# Tuning a nanobody against the Cat operon transcriptional regulator

The target is the Cat operon transcriptional regulator from Eubacteriales, possibly a single domain of it: MELKQLEYFRAIVDAGTISGAARDLHMTQPPLSYQIKMLEEELQVPLFLRGKKRITLTEAGKTLYEQAGNLLMLSDLAKREVIKSSQSAFVNISLKKICF

The starting nanobody, numbered sequentially along its chain, is: QVQLVESGGGLVQAGGSLRLSCAASGSTFSDYTMGWYRQAPGKQREVVATSVNDRNTIYADSVKGRFTISRDNDKNTVDLQMNNLKPEDTADYYCRAQAKRFSSGGYDYWGQGTQVTVSS

In silico complex, binder last:
């Protein structure tokens, strides 16, 4: 499971359609659809309800939405801490910025 | 910067109802996924309800059918209607604004919290 796949998944949910997410990400639809299929295959659960005109989450999809948000935020905080350390400033990451 | 202020907490009898409100200032509400979280004494903070957009609303299993999140982008408010309250719903309740797009400068914003106590 890759962080990029989680970004695509959240972008699709936020936009409400795959076409909307493709526009927001400056991509075409087939790569996005493929990445969601790969996520569903890896997790062995559907993330979206079938037969809906708009993106509607399954219970597993709802769980992944919340977990993906936390993982992406933690990834950003880690990157920023690495950059700050190269600037000769030590900064402790506050747990108050991460909801667990 | 976004500032979040919660209100509506208090003491209520089991089976009762409360409506929590979160007012946001300093930014456009539509750019955020809004949610309510809670933390009981000695426990980790947990998600209660998240309003992603008009089509996707997420509830914790423990509150489904009892709690309703609603959002008003014009007023920059997000409310949590809590019905059929139980003693296990006793907690500090926090409003969260989560940016919809990853940015190198952005973080989640949290309110200061509002206490809900449900007596048996």
């Amino acid at each position: 499971m890759e962080l990029k796949q989680l970004e695509y998944f959240r972008a699709i949910v936020d936009a409400g359609t795959i076409s909307g997410a493709a526009r927001d990400l400056h991509m075409t639809q087939p790569p996005l659809s493929y990445q969601i299929k790969m996520l569903e295959e890896e997790l062995q659960v559907p993330l979206f309800l079938r037969g809906k005109k708009r993106i509607t989450l399954t219970e597993a999809g709802k769980t992944l939405y919340e977990q993906a948000g936390n993982l992406l935020m933690l990834s950003d905080l880690a990157k920023r801490e690495v950059i700050k350390s190269s600037q000769s400033a030590f900064v402790n990451i506050s747990l108050k910025k991460i909801c667990f | 910067q976004v500032q979040l202020v919660e209100s509506g907490g208090g003491l209520v009898q089991a089976g009762g109802s409360l409506r929590l409100s979160c007012a946001a200032s300093g930014s456009t509400f539509s750019d955020y996924t809004m949610g309510w979280y809670r933390q009981a004494p000695g426990k980790q903070r947990e998600v209660v309800a998240t309003s992603v957009n008009d089509r996707n609303t997420i509830y914790a299993d423990s509150v489904k059918g009892r709690f309703t999140i609603s959002r008003d982008n014009d007023k920059n408010t997000v409310d949590l209607q809590m019905n059929n309250l139980k003693p296990e719903d006793t907690a500090d309740y926090y409003c969260r604004a989560q940016a919809k797009r990853f940015s190198s400068g952005g973080y989640d914003y949290w309110g200061q919290g509002t206490q809900v106590t449900v007596s048996s």

All structures and binding changes here are computed predictions, unconfirmed by measurement.

## CDR2 and the CDR3 loop

The first variant, p.Ile58Val in CDR2, weakens the modelled interaction, so the starting nanobody remains the working design. Ile58 rests against target Lys62 and Tyr65. Valine is a carbon shorter and may fill that surface less well, although the variant gives no reliable pose to check.

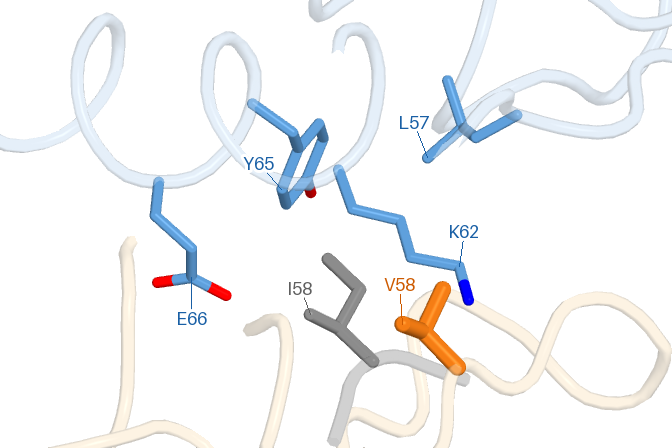
p.Ile58Val beside target Leu57, Lys62, Tyr65 and Glu66, with the old side chain gray, the new one orange and target residues blue. The close-ups each come from a single predicted structure, whose polar contacts are dashed; only those that persist from model to model count as bonds in the text.

With p.Ser104Asn in CDR3, the modelled interaction is essentially unchanged, and the swap is not kept. Neither small polar side chain makes lasting contact with the target, which probably explains the indifference.

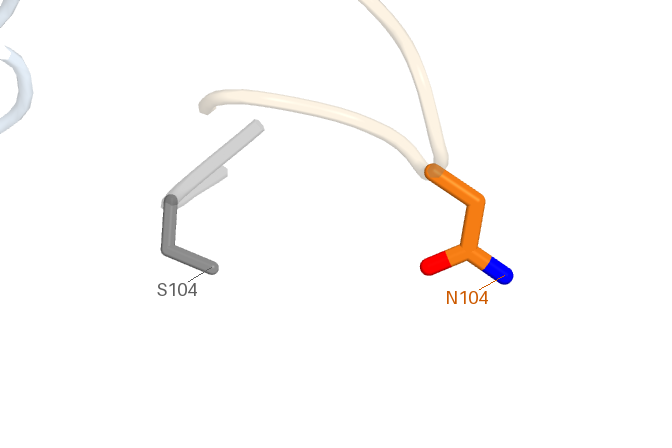
p.Ser104Asn, with the old binder laid onto the new pose and no target residue close enough to draw.

Back in CDR2, p.Val52Tyr makes the modelled interaction weaker. Val52 sits against target Tyr65, whereas the tyrosine variant cannot be placed with confidence. The likely difficulty is fitting a ring into a space suited to a compact aliphatic group.

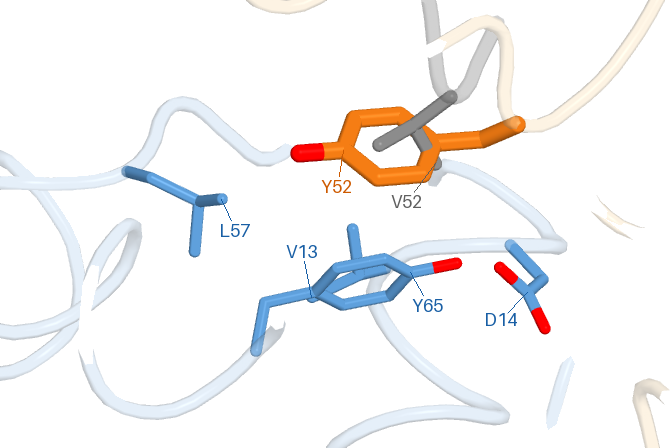
p.Val52Tyr with target Val13, Asp14, Leu57 and Tyr65.

The combination p.Val52Ile/p.Arg55Lys/p.Ser103Asp leaves the modelled interaction about level and is not adopted. Ile52 keeps the packing on target Tyr65 and also reaches Val13, so a slightly larger aliphatic group seems to fit. In CDR2, Arg55 lies against the like-charged target Arg54, while Lys55 only grazes Arg54 and Ile55. CDR3 position 103 stays out of steady contact, and binder Arg96 gains a salt bridge to target Glu66 without net benefit.

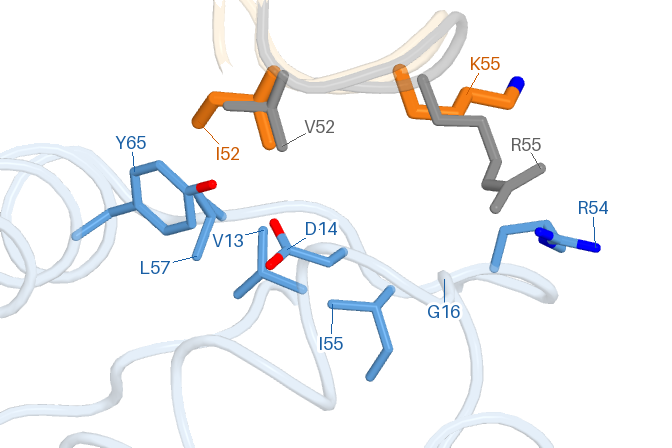
p.Val52Ile/p.Arg55Lys with target Val13, Gly16, Arg54, Ile55 and Tyr65.

Nor does p.Arg55Lys/p.Gly105Ile/p.Gly106Lys appreciably change the modelled interaction. Lys55 still puts a positive side chain against target Arg54. The CDR3 glycines skim target Arg80, and their replacements find no steady partner. New packing of binder Phe102 on target Glu7 and Leu25 may offset the loss of the Tyr37 hydrogen bond to target Glu66 and of Tyr107 packing on target Arg80.

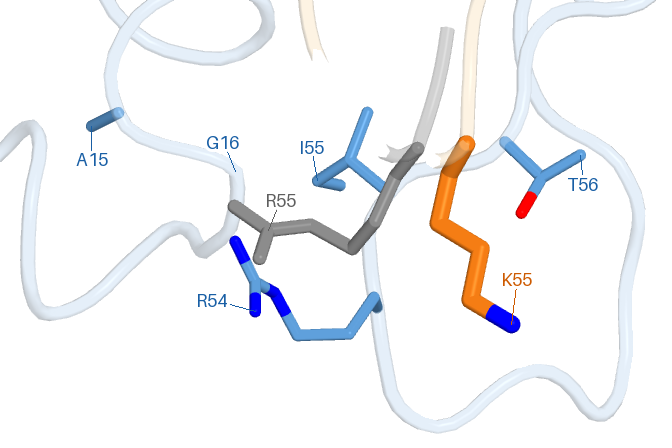
p.Arg55Lys with target Gly16, Arg54, Ile55 and Thr56.

The modelled interaction gets much weaker with p.Val52His/p.Asn53Trp/p.Ser104Tyr, and no dependable pose emerges. In the working design, CDR2's Asn53 hydrogen-bonds to the backbone of target Val13 and Asp14, next to Val52 on target Tyr65. Rings at both positions could crowd this close approach, but the effects of the three swaps cannot be separated.

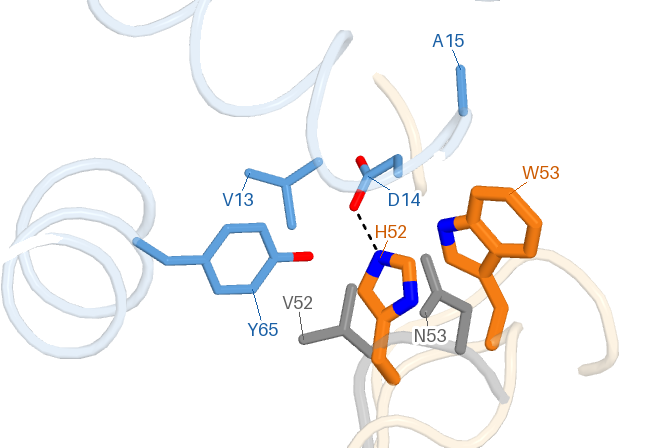
p.Val52His/p.Asn53Trp with target Val13, Asp14, Ala15 and Tyr65.

On its own, p.Val52Phe greatly weakens the modelled interaction. Valine's packing on target Tyr65 again gives way to an uncertain pose. Since phenylalanine lacks tyrosine's hydroxyl, ring bulk looks like the shared problem.

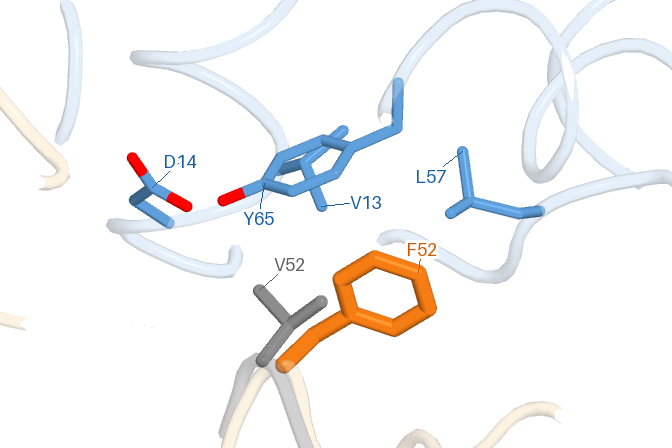
p.Val52Phe with target Val13, Asp14, Leu57 and Tyr65.

For p.Arg55Leu/p.Asn56Asp/p.Ser104Gly, the modelled interaction holds roughly steady, and the working design stands. Leu55 lies against target Arg54 without the charge conflict, and position 104 remains uninvolved. CDR2's Asn56 hydrogen-bonds to the backbone of target Ile55 and Leu57 and packs on Leu57, but aspartate, lacking the amide donor, only brushes Ile55. The pose shifts, and binder Arg101 gains salt bridges to target Glu7 and Asp76 and packing on Leu72, perhaps compensating.

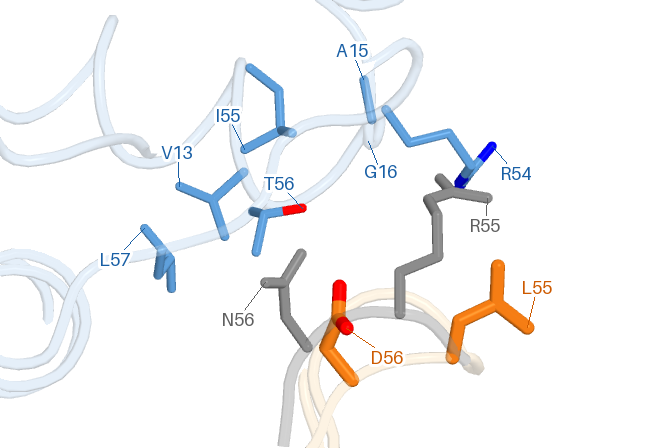
p.Arg55Leu/p.Asn56Asp with target Val13, Arg54, Ile55, Thr56 and Leu57.

## CDR3 and the target's helices

In CDR3, p.Gln98Trp/p.Arg101Tyr/p.Phe102Tyr yields a weaker modelled interaction. Gln98 hydrogen-bonds to target Arg10, Arg101 forms a salt bridge with target Asp24, and Phe102 just reaches target Leu72 and Asp76. Aromatics may be poor substitutes for those polar pairings, though without a trustworthy pose this is conjecture.

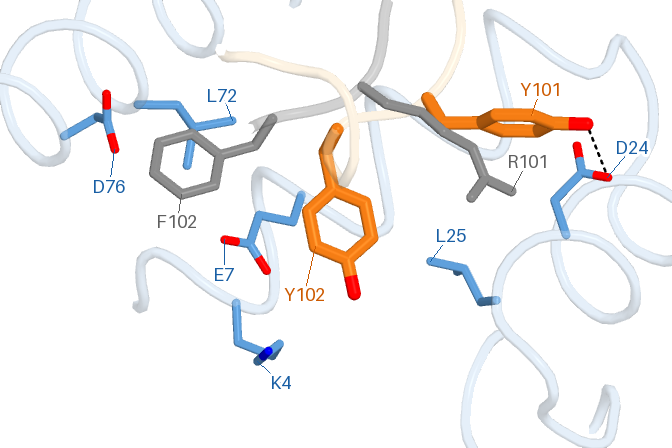
p.Arg101Tyr/p.Phe102Tyr with target Glu7, Asp24, Leu25, Leu72 and Asp76.

Under p.Thr50Tyr/p.Arg96Pro/p.Tyr107Leu, the modelled interaction weakens sharply, leaving the pose unresolved. Thr50 in CDR2 hydrogen-bonds to and packs on target Glu66, and Tyr107 in CDR3 does the same with target Arg80. Arg96, at the base of CDR3, hardly meets target Asn70, but proline there could distort the backbone. Any of these changes might be responsible.

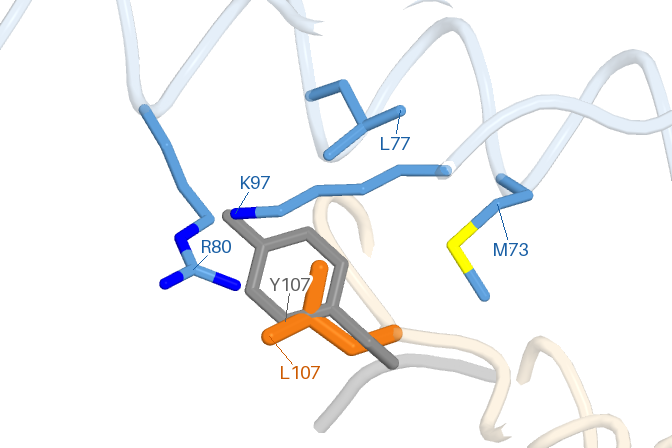
p.Tyr107Leu, laid onto the earlier design's pose, with target Met73, Leu77, Arg80 and Lys97.

With p.Thr33Val/p.Phe102Asn/p.Asp108Ile, the modelled interaction becomes much stronger, and this variant is now the working design. Yet the swapped residues themselves do little. CDR1's Thr33 hydrogen-bonds to and packs on target Tyr65, whereas Val33 only skims Tyr65 and Asp14. Asn102 gives up phenylalanine's faint contacts, and Ile108 in CDR3 touches target Met73 more lightly than aspartate does.

The pose shifts, however. Framework Val47 comes to pack on target Glu66, and framework Asp61 is no longer close to the like-charged target Glu59, while the Tyr37 hydrogen bond and Tyr107 packing disappear. Better overall seating may account for the gain, but no single swap can be credited.

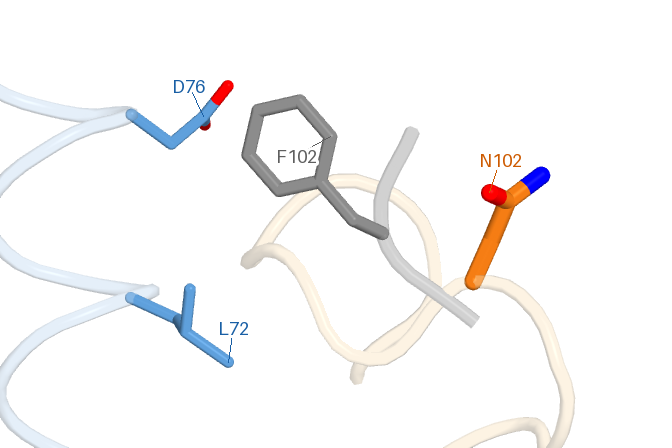
p.Phe102Asn with target Leu72 and Asp76.

The conservative CDR3 swap p.Lys100Arg weakens the modelled interaction. Lys100 lies against target Asp14, which arginine scarcely reaches, and binder Val52 loses the packing on target Val13 that it has in the working design. The charge is the same, so the broader guanidinium group presumably fits less well.

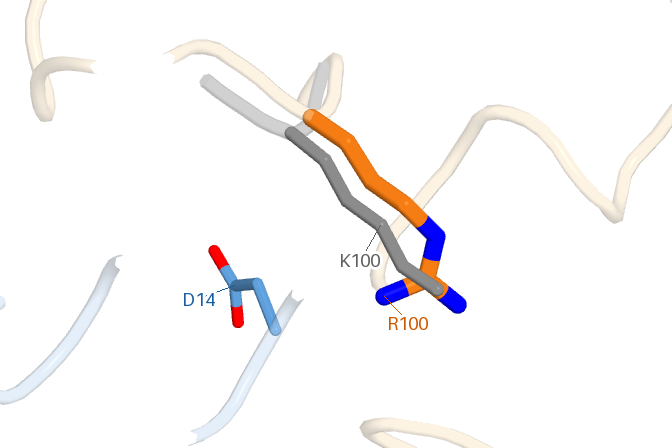
p.Lys100Arg with target Asp14.

## Around the target's Arg54 loop and Asp14

The variant p.Asn56Tyr/p.Ile58Phe/p.Gly106Tyr has a far weaker modelled interaction. Tyr56 keeps the backbone hydrogen bond to target Leu57, loses the one to Ile55, and packs on Leu57 and Lys62. Phe58 covers target Lys62, Tyr65 and Glu66, as Ile58 now does, and Tyr106 newly grazes target Ala11 and Asp14.

The pose moves, giving binder Val33, Tyr37 and Arg55 new contacts. But binder Val47 and Thr50 lose their packing and hydrogen bond on target Glu66, and framework Lys64 loses its salt bridge to target Glu59. The added bulk seems to displace interactions worth more than those it creates.

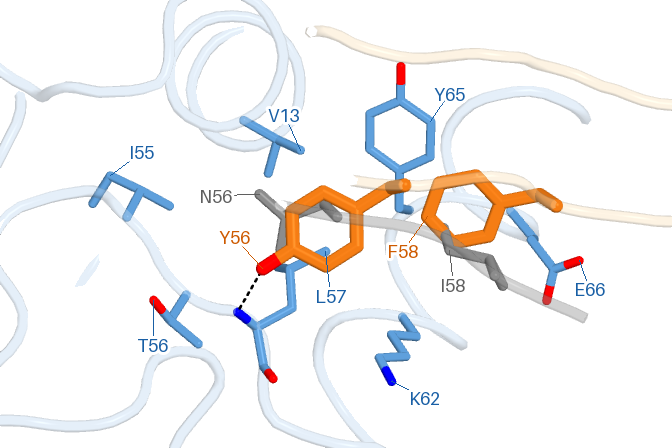
p.Asn56Tyr/p.Ile58Phe with target Ile55, Leu57, Lys62, Tyr65 and Glu66.

The charge reversal p.Arg55Glu strengthens the modelled interaction and is carried into the working design. Glutamate retains arginine's packing on target Arg54 and adds a salt bridge to it. That attraction is the likely source of the gain, and neither lysine nor leucine in the earlier combinations could supply it.

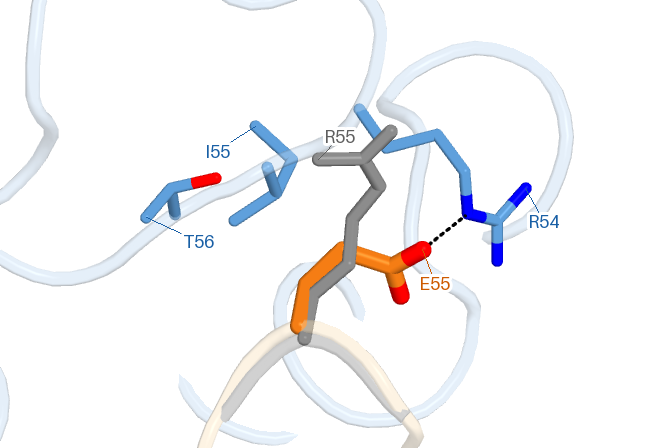
p.Arg55Glu with target Arg54, Ile55 and Thr56.

A much weaker modelled interaction follows from p.Lys100Leu. Leucine still packs on target Asp14, but offers no positive charge to that acidic residue. Binder Arg96 also ends up near the like-charged target Arg10, and a new hydrogen bond from binder Glu55 to target Thr56 does not make up the difference. Taken with the arginine variant, this suggests that both lysine's charge and its slender shape matter.

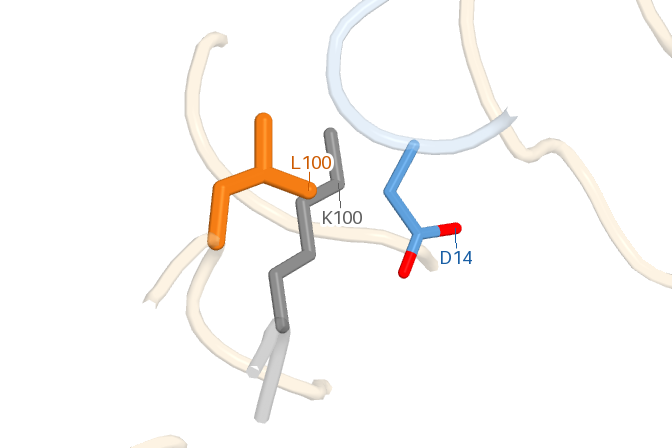
p.Lys100Leu with target Asp14.

With p.Val33Ser/p.Ile58Pro/p.Asn102Phe, the modelled interaction falls off steeply and the pose is uncertain. Val33 has only light contact with target Asp14 and Tyr65, but Asn102 by now packs on target Asp24, and Ile58 spans target Lys62, Tyr65 and Glu66. Proline could both shrink that contact and disturb the strand, although its effect is not isolated.

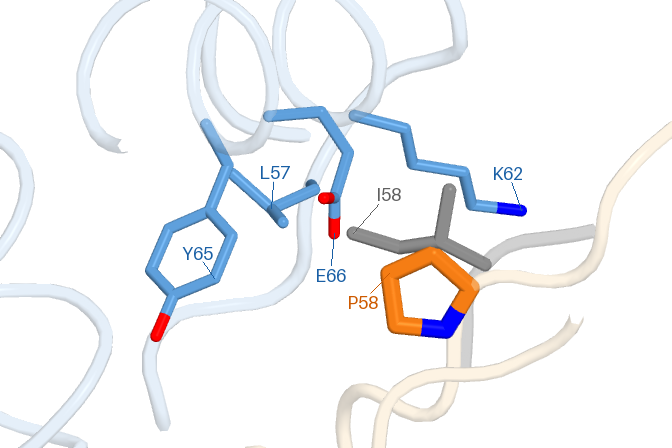
p.Ile58Pro with target Leu57, Lys62, Tyr65 and Glu66.

Swapping p.Thr57Trp/p.Arg96Trp/p.Arg101Ser also leaves the modelled interaction much weaker, with no convincing pose. The original contacts are all marginal: CDR2's Thr57 with target Lys62, Arg96 with target Met73, and Arg101 with target Asp14 and Asp24. They do not explain so large a loss, which might reflect tryptophan bulk or the removal of positive charge.

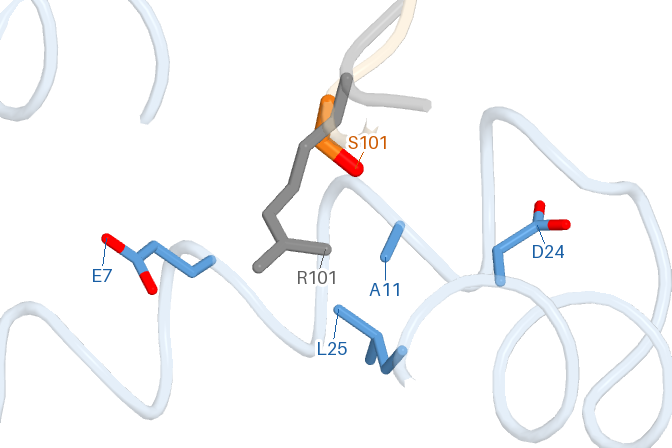
p.Arg101Ser with target Glu7, Ala11, Asp24 and Leu25.

The single swap p.Asn53Ser makes the modelled interaction far weaker. Asn53 hydrogen-bonds to the backbone of target Val13, while the shorter serine makes no stable contact. The salt bridge between binder Glu55 and target Arg54 goes too, suggesting that Asn53 helps hold this stretch of CDR2 in place.

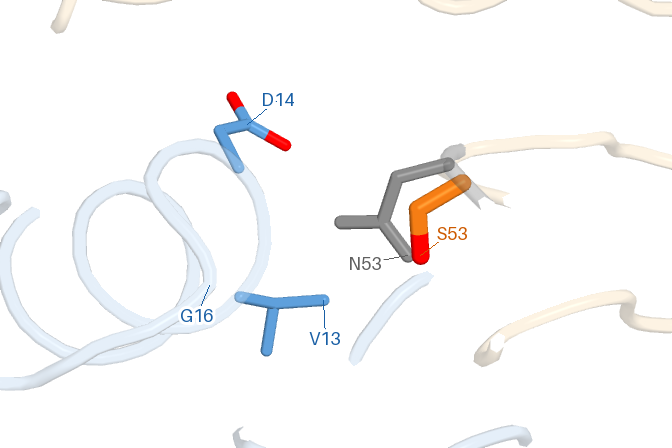
p.Asn53Ser with target Val13, Asp14 and Gly16.

## The interface as a whole

The best design overall carries p.Thr33Val/p.Arg55Glu/p.Phe102Asn/p.Asp108Ile. Its modelled interaction is much stronger than that of the starting nanobody, and its interface is predicted with confidence.

Its sequence is: QVQLVESGGGLVQAGGSLRLSCAASGSTFSDYVMGWYRQAPGKQREVVATSVNDENTIYADSVKGRFTISRDNDKNTVDLQMNNLKPEDTADYYCRAQAKRNSSGGYIYWGQGTQVTVSS

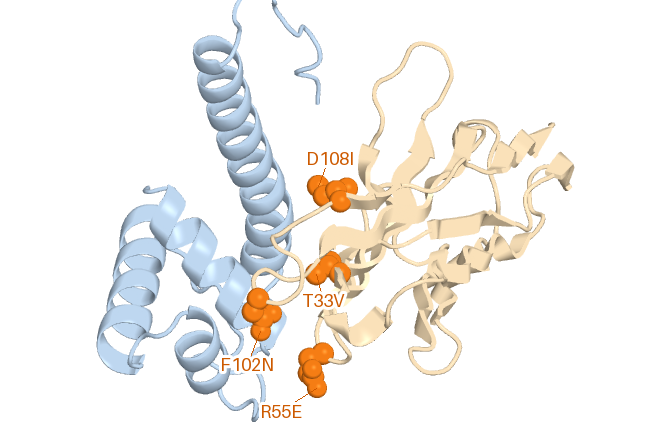
The final complex, with the target pale blue, the binder pale orange and side chains that differ from the start as orange spheres.

The predictions favor a binder anchored mainly through CDR2. They prefer a compact aliphatic residue at position 52 against target Val13 and Tyr65, and isoleucine at 58 across target Lys62, Tyr65 and Glu66. Asparagines at 53 and 56 supply hydrogen bonds to the target backbone, with the clearest evidence for 53, and glutamate at 55 complements target Arg54.

Around this core, binder Val47 and Thr50 engage target Glu66, and Lys64 pairs with target Glu59. In CDR3, the predictions favor lysine at 100 beside target Asp14, accompanied by Gln98 at target Arg10 and Asn102 at target Asp24. Val33, Asn102 and Ile108 are supported only as a set.

The predictions disfavor aromatic rings at binder position 52, shorter side chains at 53 or 58, and arginine or leucine at 100. Combinations that introduce prolines or several bulky aromatics also fare poorly, while varying positions 103 and 104, which make no steady contact, shows no predicted benefit.